Designing a minibinder against an eL8/eL30/eS12/Gadd45 domain

The chemical problem at this site was how to cover exposed nonpolar side chains while accommodating the polar and charged groups among them. Burying hydrocarbon is generally favorable, but a polar group stripped of water needs a new partner. The target was a eukaryotic ribosomal protein eL8/eL30/eS12/Gadd45 domain-containing protein, and the binder was a helical chain of 65 residues.

Target sequence: MGKKGKQTENINQKLGLAIRSGKHKVGFKATMKCLRNGQSKLVIISNNCPSIRKTQLEYMSILGGSKVLHFDGNNVELGTAVSRMHRVCVLSIQDPGDSDILTAVVN

Starting binder: SDEEIPEMIREVVEFAEARPGVPEEGMLRFVARQMMRAPNIEAALEYLPPDQREEARRIMRELAQ

A model of the two together, with the target as the first chain:
Amino acid sequence: MGKKGKQTENINQKLGLAIRSGKHKVGFKATMKCLRNGQSKLVIISNNCPSIRKTQLEYMSILGGSKVLHFDGNNVELGTAVSRMHRVCVLSIQDPGDSDILTAVVN
Amino acid sequence: SDEEIPEMIREVVEFAEARPGVPEEGMLRFVARQMMRAPNIEAALEYLPPDQREEARRIMRELAQ
């Protein structure tokens, strides 16, 4: 664990740790597949996700038993936060690894 | 956009078919709410299986009250 700051900074640090130490998949199709298979524990959605797509992801996450984190940043910022060289609008965490991100996300 | 709602409907139906225990009424209520935002509701209904279309219409009438 790194140094704790404000809650928002804490969540971003927990996300980074989950990406490095756990299992995740990026993208809408991969996220939907994880939800269908019951493998998703957390779905993370950028703040510029279109309204209908966001609503669909929220509903499918409830059905798939996954928590939802509304990332405080756009798809460029989310892509950077998850160590990608491209925009990421949504991703799914299957295994948070060493991170306590699942207990930190209040749904 | 015009294609966003039809694609959402297809994906939700596929999800419900793939996972046991998804309540049909709840799924149809979610879909019906999104269909009410569609520019062409009749076109959107074509993405539901035929046996679910009348229930979706009934739900939309309820939601419009």

The site was mostly helical, with target Phe28, Met32, Leu35, Ile52, Tyr59, Met60 and Leu63 lying alongside Arg36, Thr55 and Gln56. All structures and binding effects described here were inferred by computation, not observed in experiments.

1. The first mutant combined binder Glu11 to Asp with Phe30 to Asp, and was predicted to be strongly deleterious relative to the start. Glu11, in helix 1, had rested against target Phe28, and Phe30, in helix 2, against target Thr55 and Tyr59. The mutant could not be placed reliably on the target. Trading an aromatic ring for a small carboxylate was a plausible cause, though this pair alone could not separate the two effects.

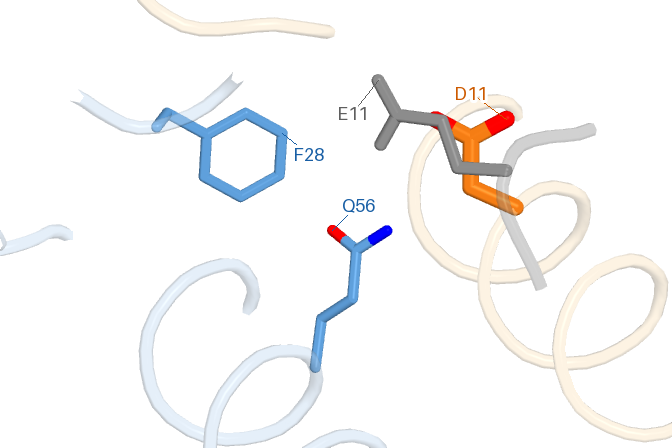
Binder Glu11 to Asp near target Phe28 and Gln56, with the old side chain in gray, the new one in orange and target residues in blue. Only one of the repeated predictions is pictured each time, with dashes for its possible hydrogen bonds; the discussion ignores those that don't recur across predictions.

2. Binder Phe15 to Met together with Arg19 to Gln was predicted to be deleterious. Phe15, in helix 1, had nestled among target Leu35, Arg36, Met60 and Leu63, while the loop residue Arg19 hydrogen-bonded to the backbone of the first two. No dependable complex emerged, perhaps because a flexible thioether filled the space poorly, or because the shorter glutamine could not reach the backbone.

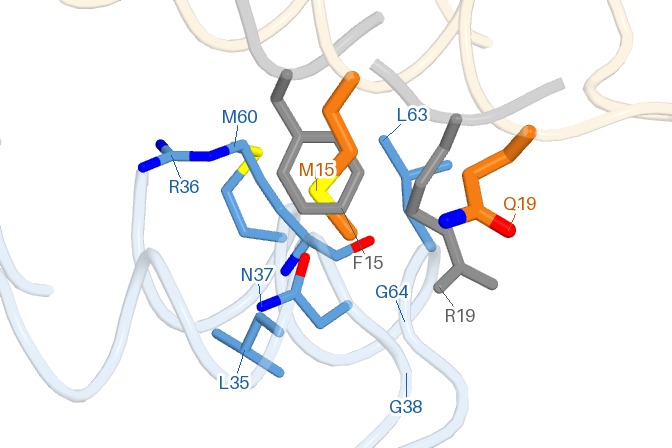
Binder Phe15 to Met and Arg19 to Gln, with target residues including Leu35, Arg36, Met60 and Leu63.

3. For binder Val12 to Ile, in helix 1, the predicted effect was neutral. Valine had only grazed target Tyr59 and Met60, and isoleucine, one carbon larger, settled against that methionine. The closer contact brought no evident advantage, and the starting design was retained.

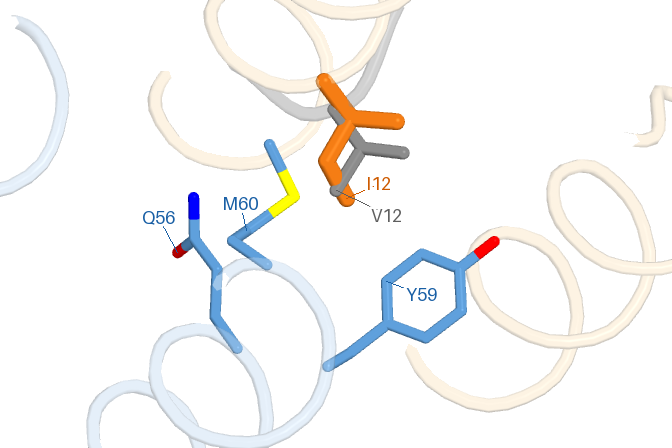
Binder Val12 to Ile beside target Gln56, Tyr59 and Met60.

4. Binder Glu11 to Asp, made alone, was predicted to be beneficial and became the best design so far. Packing against target Phe28 gave way to glancing contacts with Phe28, Met32, Gln56 and Met60. The shorter side chain may have positioned its charge more comfortably on this mixed surface. This also implicated Asp30 in the first mutant's result, since nothing else distinguished the two.

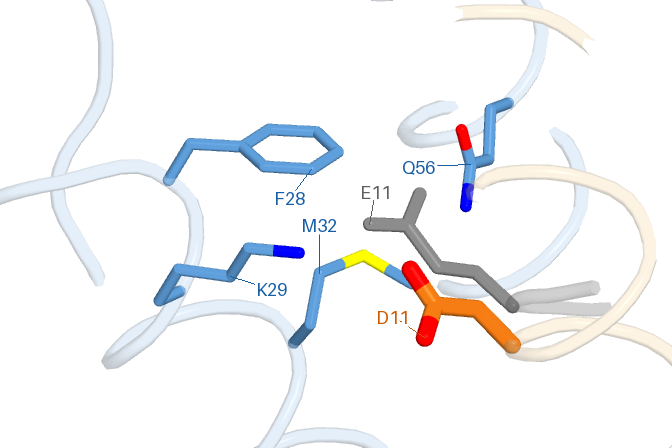
Binder Glu11 to Asp among target Phe28, Lys29, Met32 and Gln56.

5. The same shortening one helical turn earlier, binder Glu7 to Asp, was predicted to be neutral and was not kept. Neither acid made a lasting contact with the target. Binder Arg19 gained packing against target Arg36, without apparent benefit.

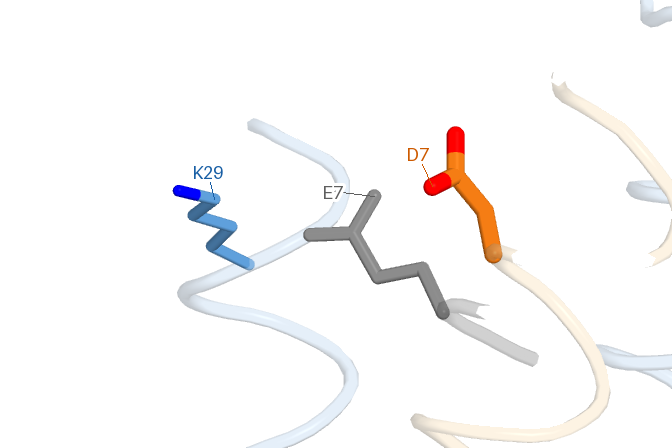
Binder Glu7 to Asp near target Lys29.

6. Reverting binder Asp11 to Glu while changing Phe15 to Met was predicted to be strongly deleterious. The mutant had no well-defined bound arrangement. It undid a favorable substitution and removed the ring that spanned target Leu35, Arg36, Met60 and Leu63, so both changes may have contributed.

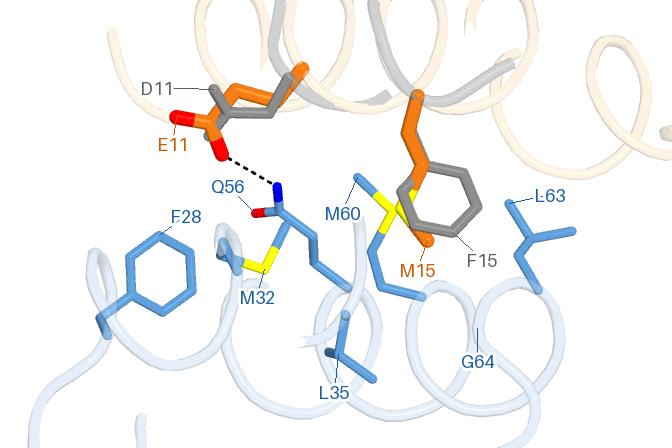
Binder Asp11 to Glu and Phe15 to Met, with target residues including Phe28, Met32, Leu35, Met60 and Leu63.

7. Binder Ile5 to Gln, early in helix 1, was predicted to be strongly deleterious. Isoleucine had lain against target Ile52, and with glutamine the binder's placement became uncertain. The likely explanation was that an amide, which is costly to remove from water, made a poor partner for a hydrocarbon side chain.

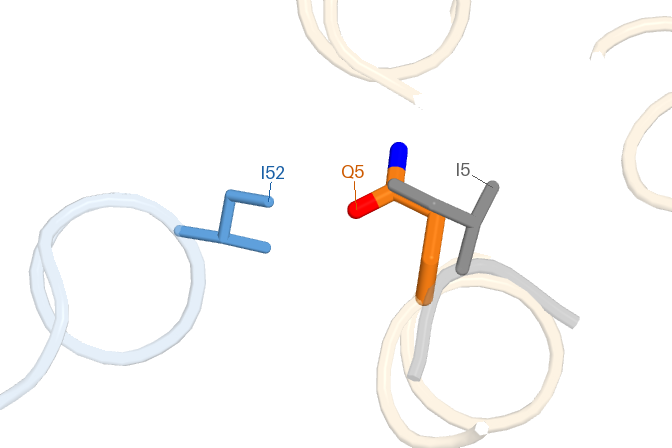
Binder Ile5 to Gln beside target Ile52.

8. In helix 2, binder Val31 to Leu was predicted to be beneficial and was carried forward. Neither residue consistently touched the target. Elsewhere, binder Asp11 gained packing against target Met32, and binder Arg37 lost its packing against target Ile52. Leucine may have acted indirectly, by adjusting how the binder's helices fitted together.

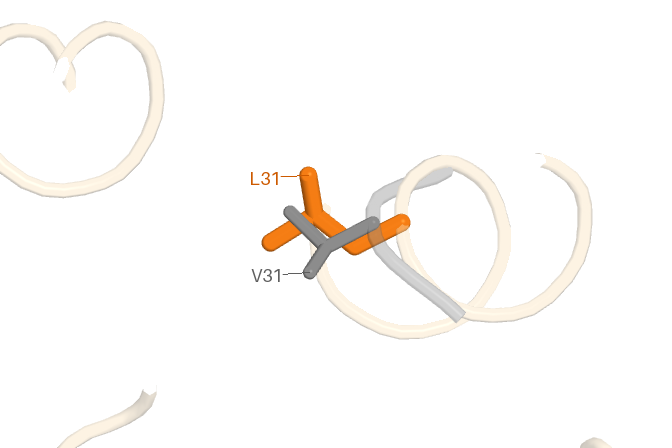
Binder Val31 to Leu, with no target residue near enough to show.

9. Changing binder Gln34 to Glu, also in helix 2, was predicted to be neutral. A faint contact with target Thr55 became a hydrogen bond, but the cost of partly desolvating a carboxylate may have cancelled the gain. Gln34 stayed.

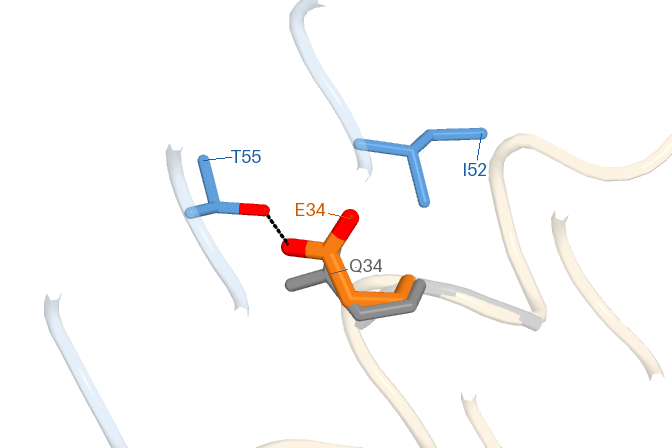
Binder Gln34 to Glu near target Ile52 and Thr55.

10. Binder Tyr47 to Ala, in helix 3, was predicted to be beneficial and joined the best design so far. The position had no stable target contact before or after, although binder Arg37 regained its packing against target Ile52. The contacts offered no clear explanation. Alanine's preference for helices might have helped the fold.

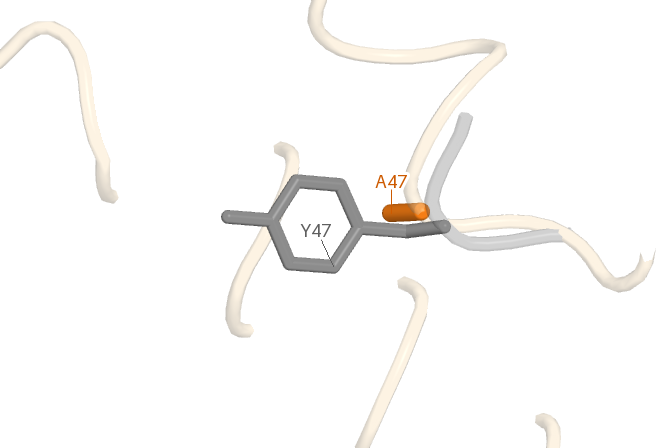
Binder Tyr47 to Ala, with no target residue close enough to appear.

11. The next mutant paired binder Arg37 to Lys with binder Met60 to Leu. It was predicted to be beneficial, and both substitutions were kept. Arg37, in helix 2, had hydrogen-bonded to target Ser51 and leaned on Ile52, whereas lysine merely brushed Ile52. Binder position 60, in helix 4, had no persistent target contact in either form. Reduced contact did not explain the improvement, and neither substitution could be credited separately.

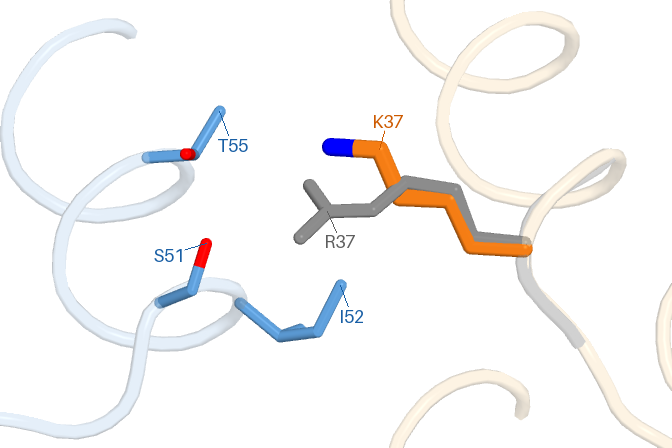
Binder Arg37 to Lys near target Ser51, Ile52 and Thr55.

12. Binder Phe30 to His was predicted to be strongly deleterious. Phenylalanine had covered target Thr55 and Tyr59, and the mutant yielded no trustworthy complex. Histidine is aromatic but smaller and more polar, which suggested that this patch needed a broad nonpolar face.

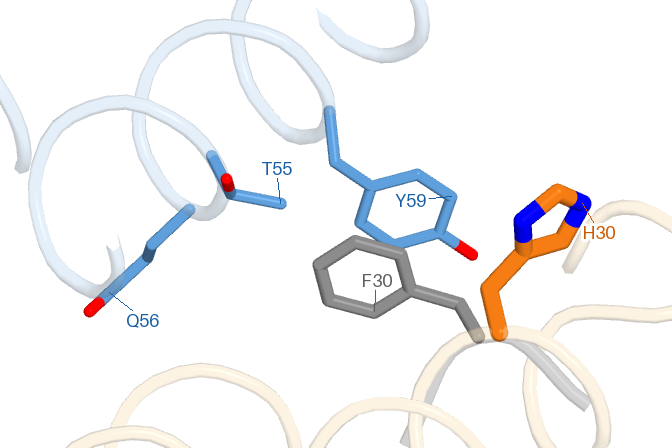
Binder Phe30 to His, with the mutant overlaid on the earlier design's pose beside target Thr55, Gln56 and Tyr59.

13. For binder Gly26 to Phe, in helix 2, the prediction was strongly deleterious. Glycine had just skimmed target Tyr59, and with phenylalanine no reliable binding mode was found. There was probably too little room for a bulky ring where the helix approached the target.

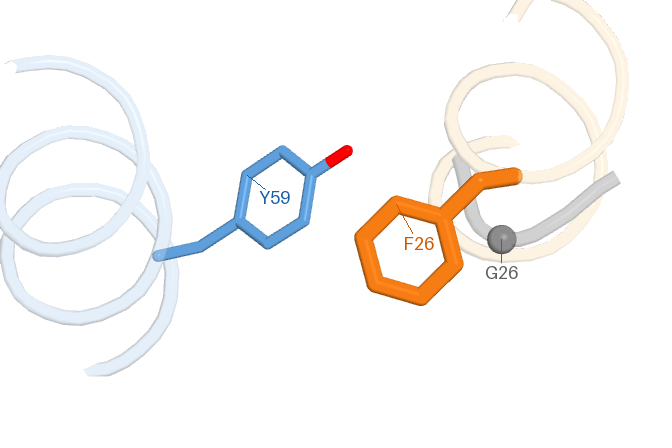
Binder Gly26 to Phe beside target Tyr59.

14. Binder Phe30 to Tyr was predicted to be deleterious. The ring still lay against target Thr55 and Tyr59, and the residue added hydrogen bonds to the backbone of Thr55 and Gln56. Binder Val12 gained packing against target Gln56, and binder Gln34 bonded to Thr55, but binder Asp11 lost its hydrogen bond to Gln56. Accommodating the hydroxyl apparently cost more than the new bonds returned.

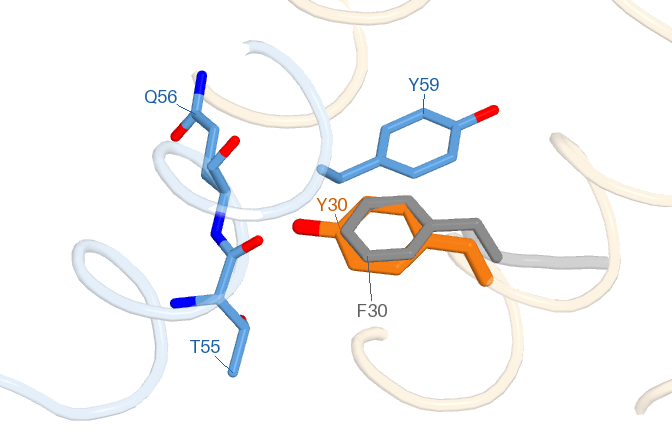
Binder Phe30 to Tyr with target Thr55, Gln56 and Tyr59.

15. Together, binder Ala18 to Trp and Phe30 to Leu were predicted to be strongly deleterious. Ala18, in helix 1, had sat against target Arg36, and Phe30 against target Thr55 and Tyr59. The mutant's position on the target was unresolved. Tryptophan may have crowded one patch, leucine may have underfilled the other, or both.

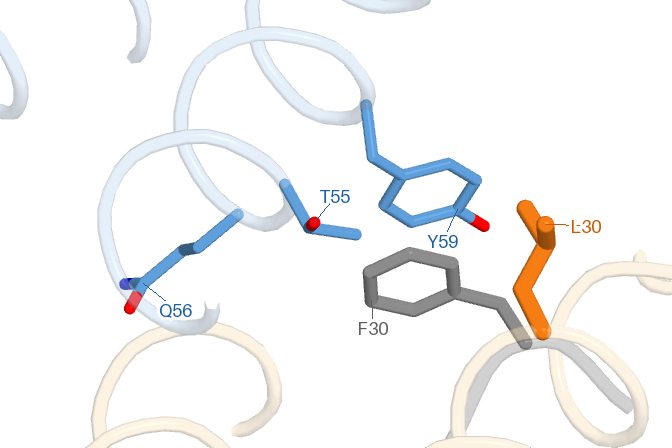
Binder Phe30 to Leu, with the mutant overlaid on the earlier design's pose beside target Thr55, Gln56 and Tyr59.

16. Binder Glu4 to Val, in helix 1, was predicted to be neutral and was not adopted. Both side chains rested on target Ile52, suggesting that glutamate's methylene groups already supplied enough nonpolar contact.

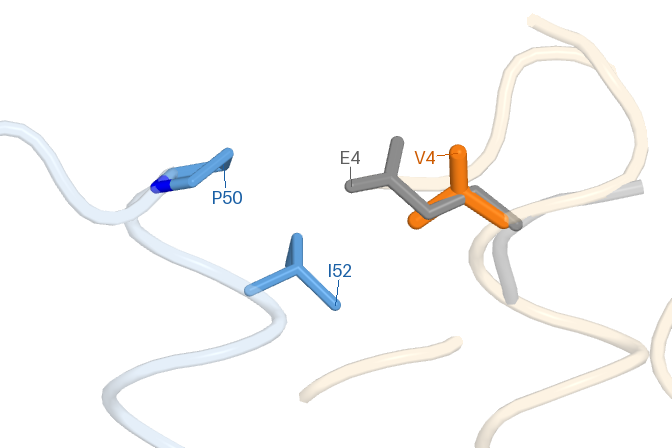
Binder Glu4 to Val near target Pro50 and Ile52.

17. Binder Phe30 to Ile was predicted to be strongly deleterious. Firm packing against target Thr55 and Tyr59 dwindled to light contacts with those residues, Glu58 and Ile62. Binder Met8 and Val12 gained contacts, but binder Asp11 and Val22 lost their packing against target Met32 and Leu63, respectively. The branched side chain seemed unable to replace a flat ring, even as the interface shifted around it.

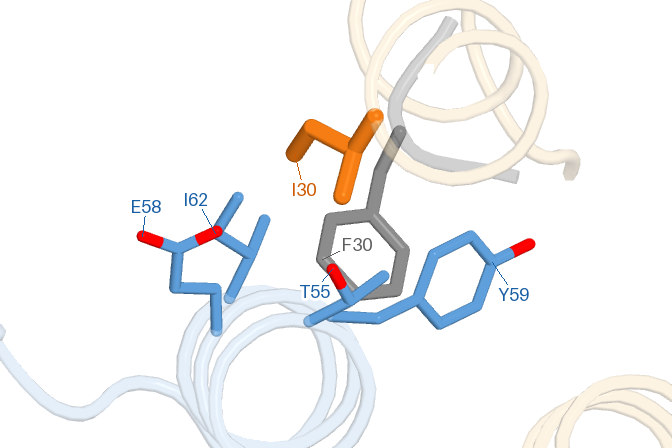
Binder Phe30 to Ile, with the old binder overlaid on the new pose beside target Thr55, Glu58, Tyr59 and Ile62.

The best design overall was mutant 11, which carried Glu11 to Asp, Val31 to Leu, Arg37 to Lys, Tyr47 to Ala and Met60 to Leu. It was predicted to be far better than the start, and its interface was modelled with confidence.

Final binder: SDEEIPEMIRDVVEFAEARPGVPEEGMLRFLARQMMKAPNIEAALEALPPDQREEARRILRELAQ

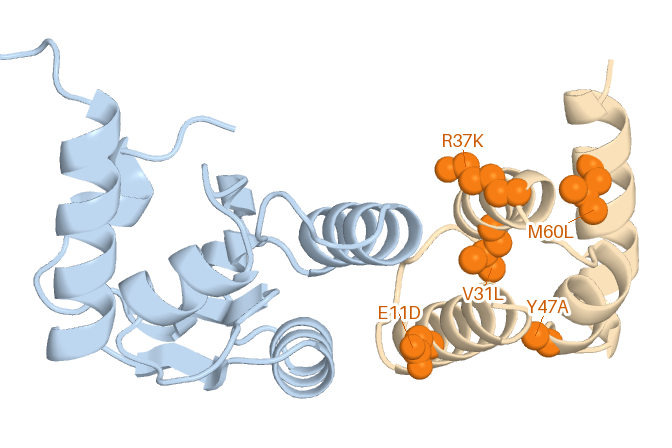
The final complex, with the target in pale blue, the binder in pale orange and the side chains that differ from the start as orange spheres.

The predictions favored a binder built around three nonpolar contacts: Ile5 against target Ile52, Phe30 against target Thr55 and Tyr59, and Phe15 among target Leu35, Arg36, Met60 and Leu63. Phenylalanine outperformed every alternative tried at position 30, while the case for Phe15 rested on its contacts and on double mutants. Around these, the favored design had a short acid at position 11, hydrogen-bonded to target Gln56, and Arg19 reaching the backbone of target Arg36. Away from the interface, binder Leu31 and Ala47 were preferred, and Lys37 and Leu60 were favored as a pair.

Binder positions 4, 7, 12 and 34 tolerated the substitutions tried. The predictions argued against a polar side chain at position 5, bulk at position 26, and smaller or more polar replacements for Phe30, even one that added hydrogen bonds.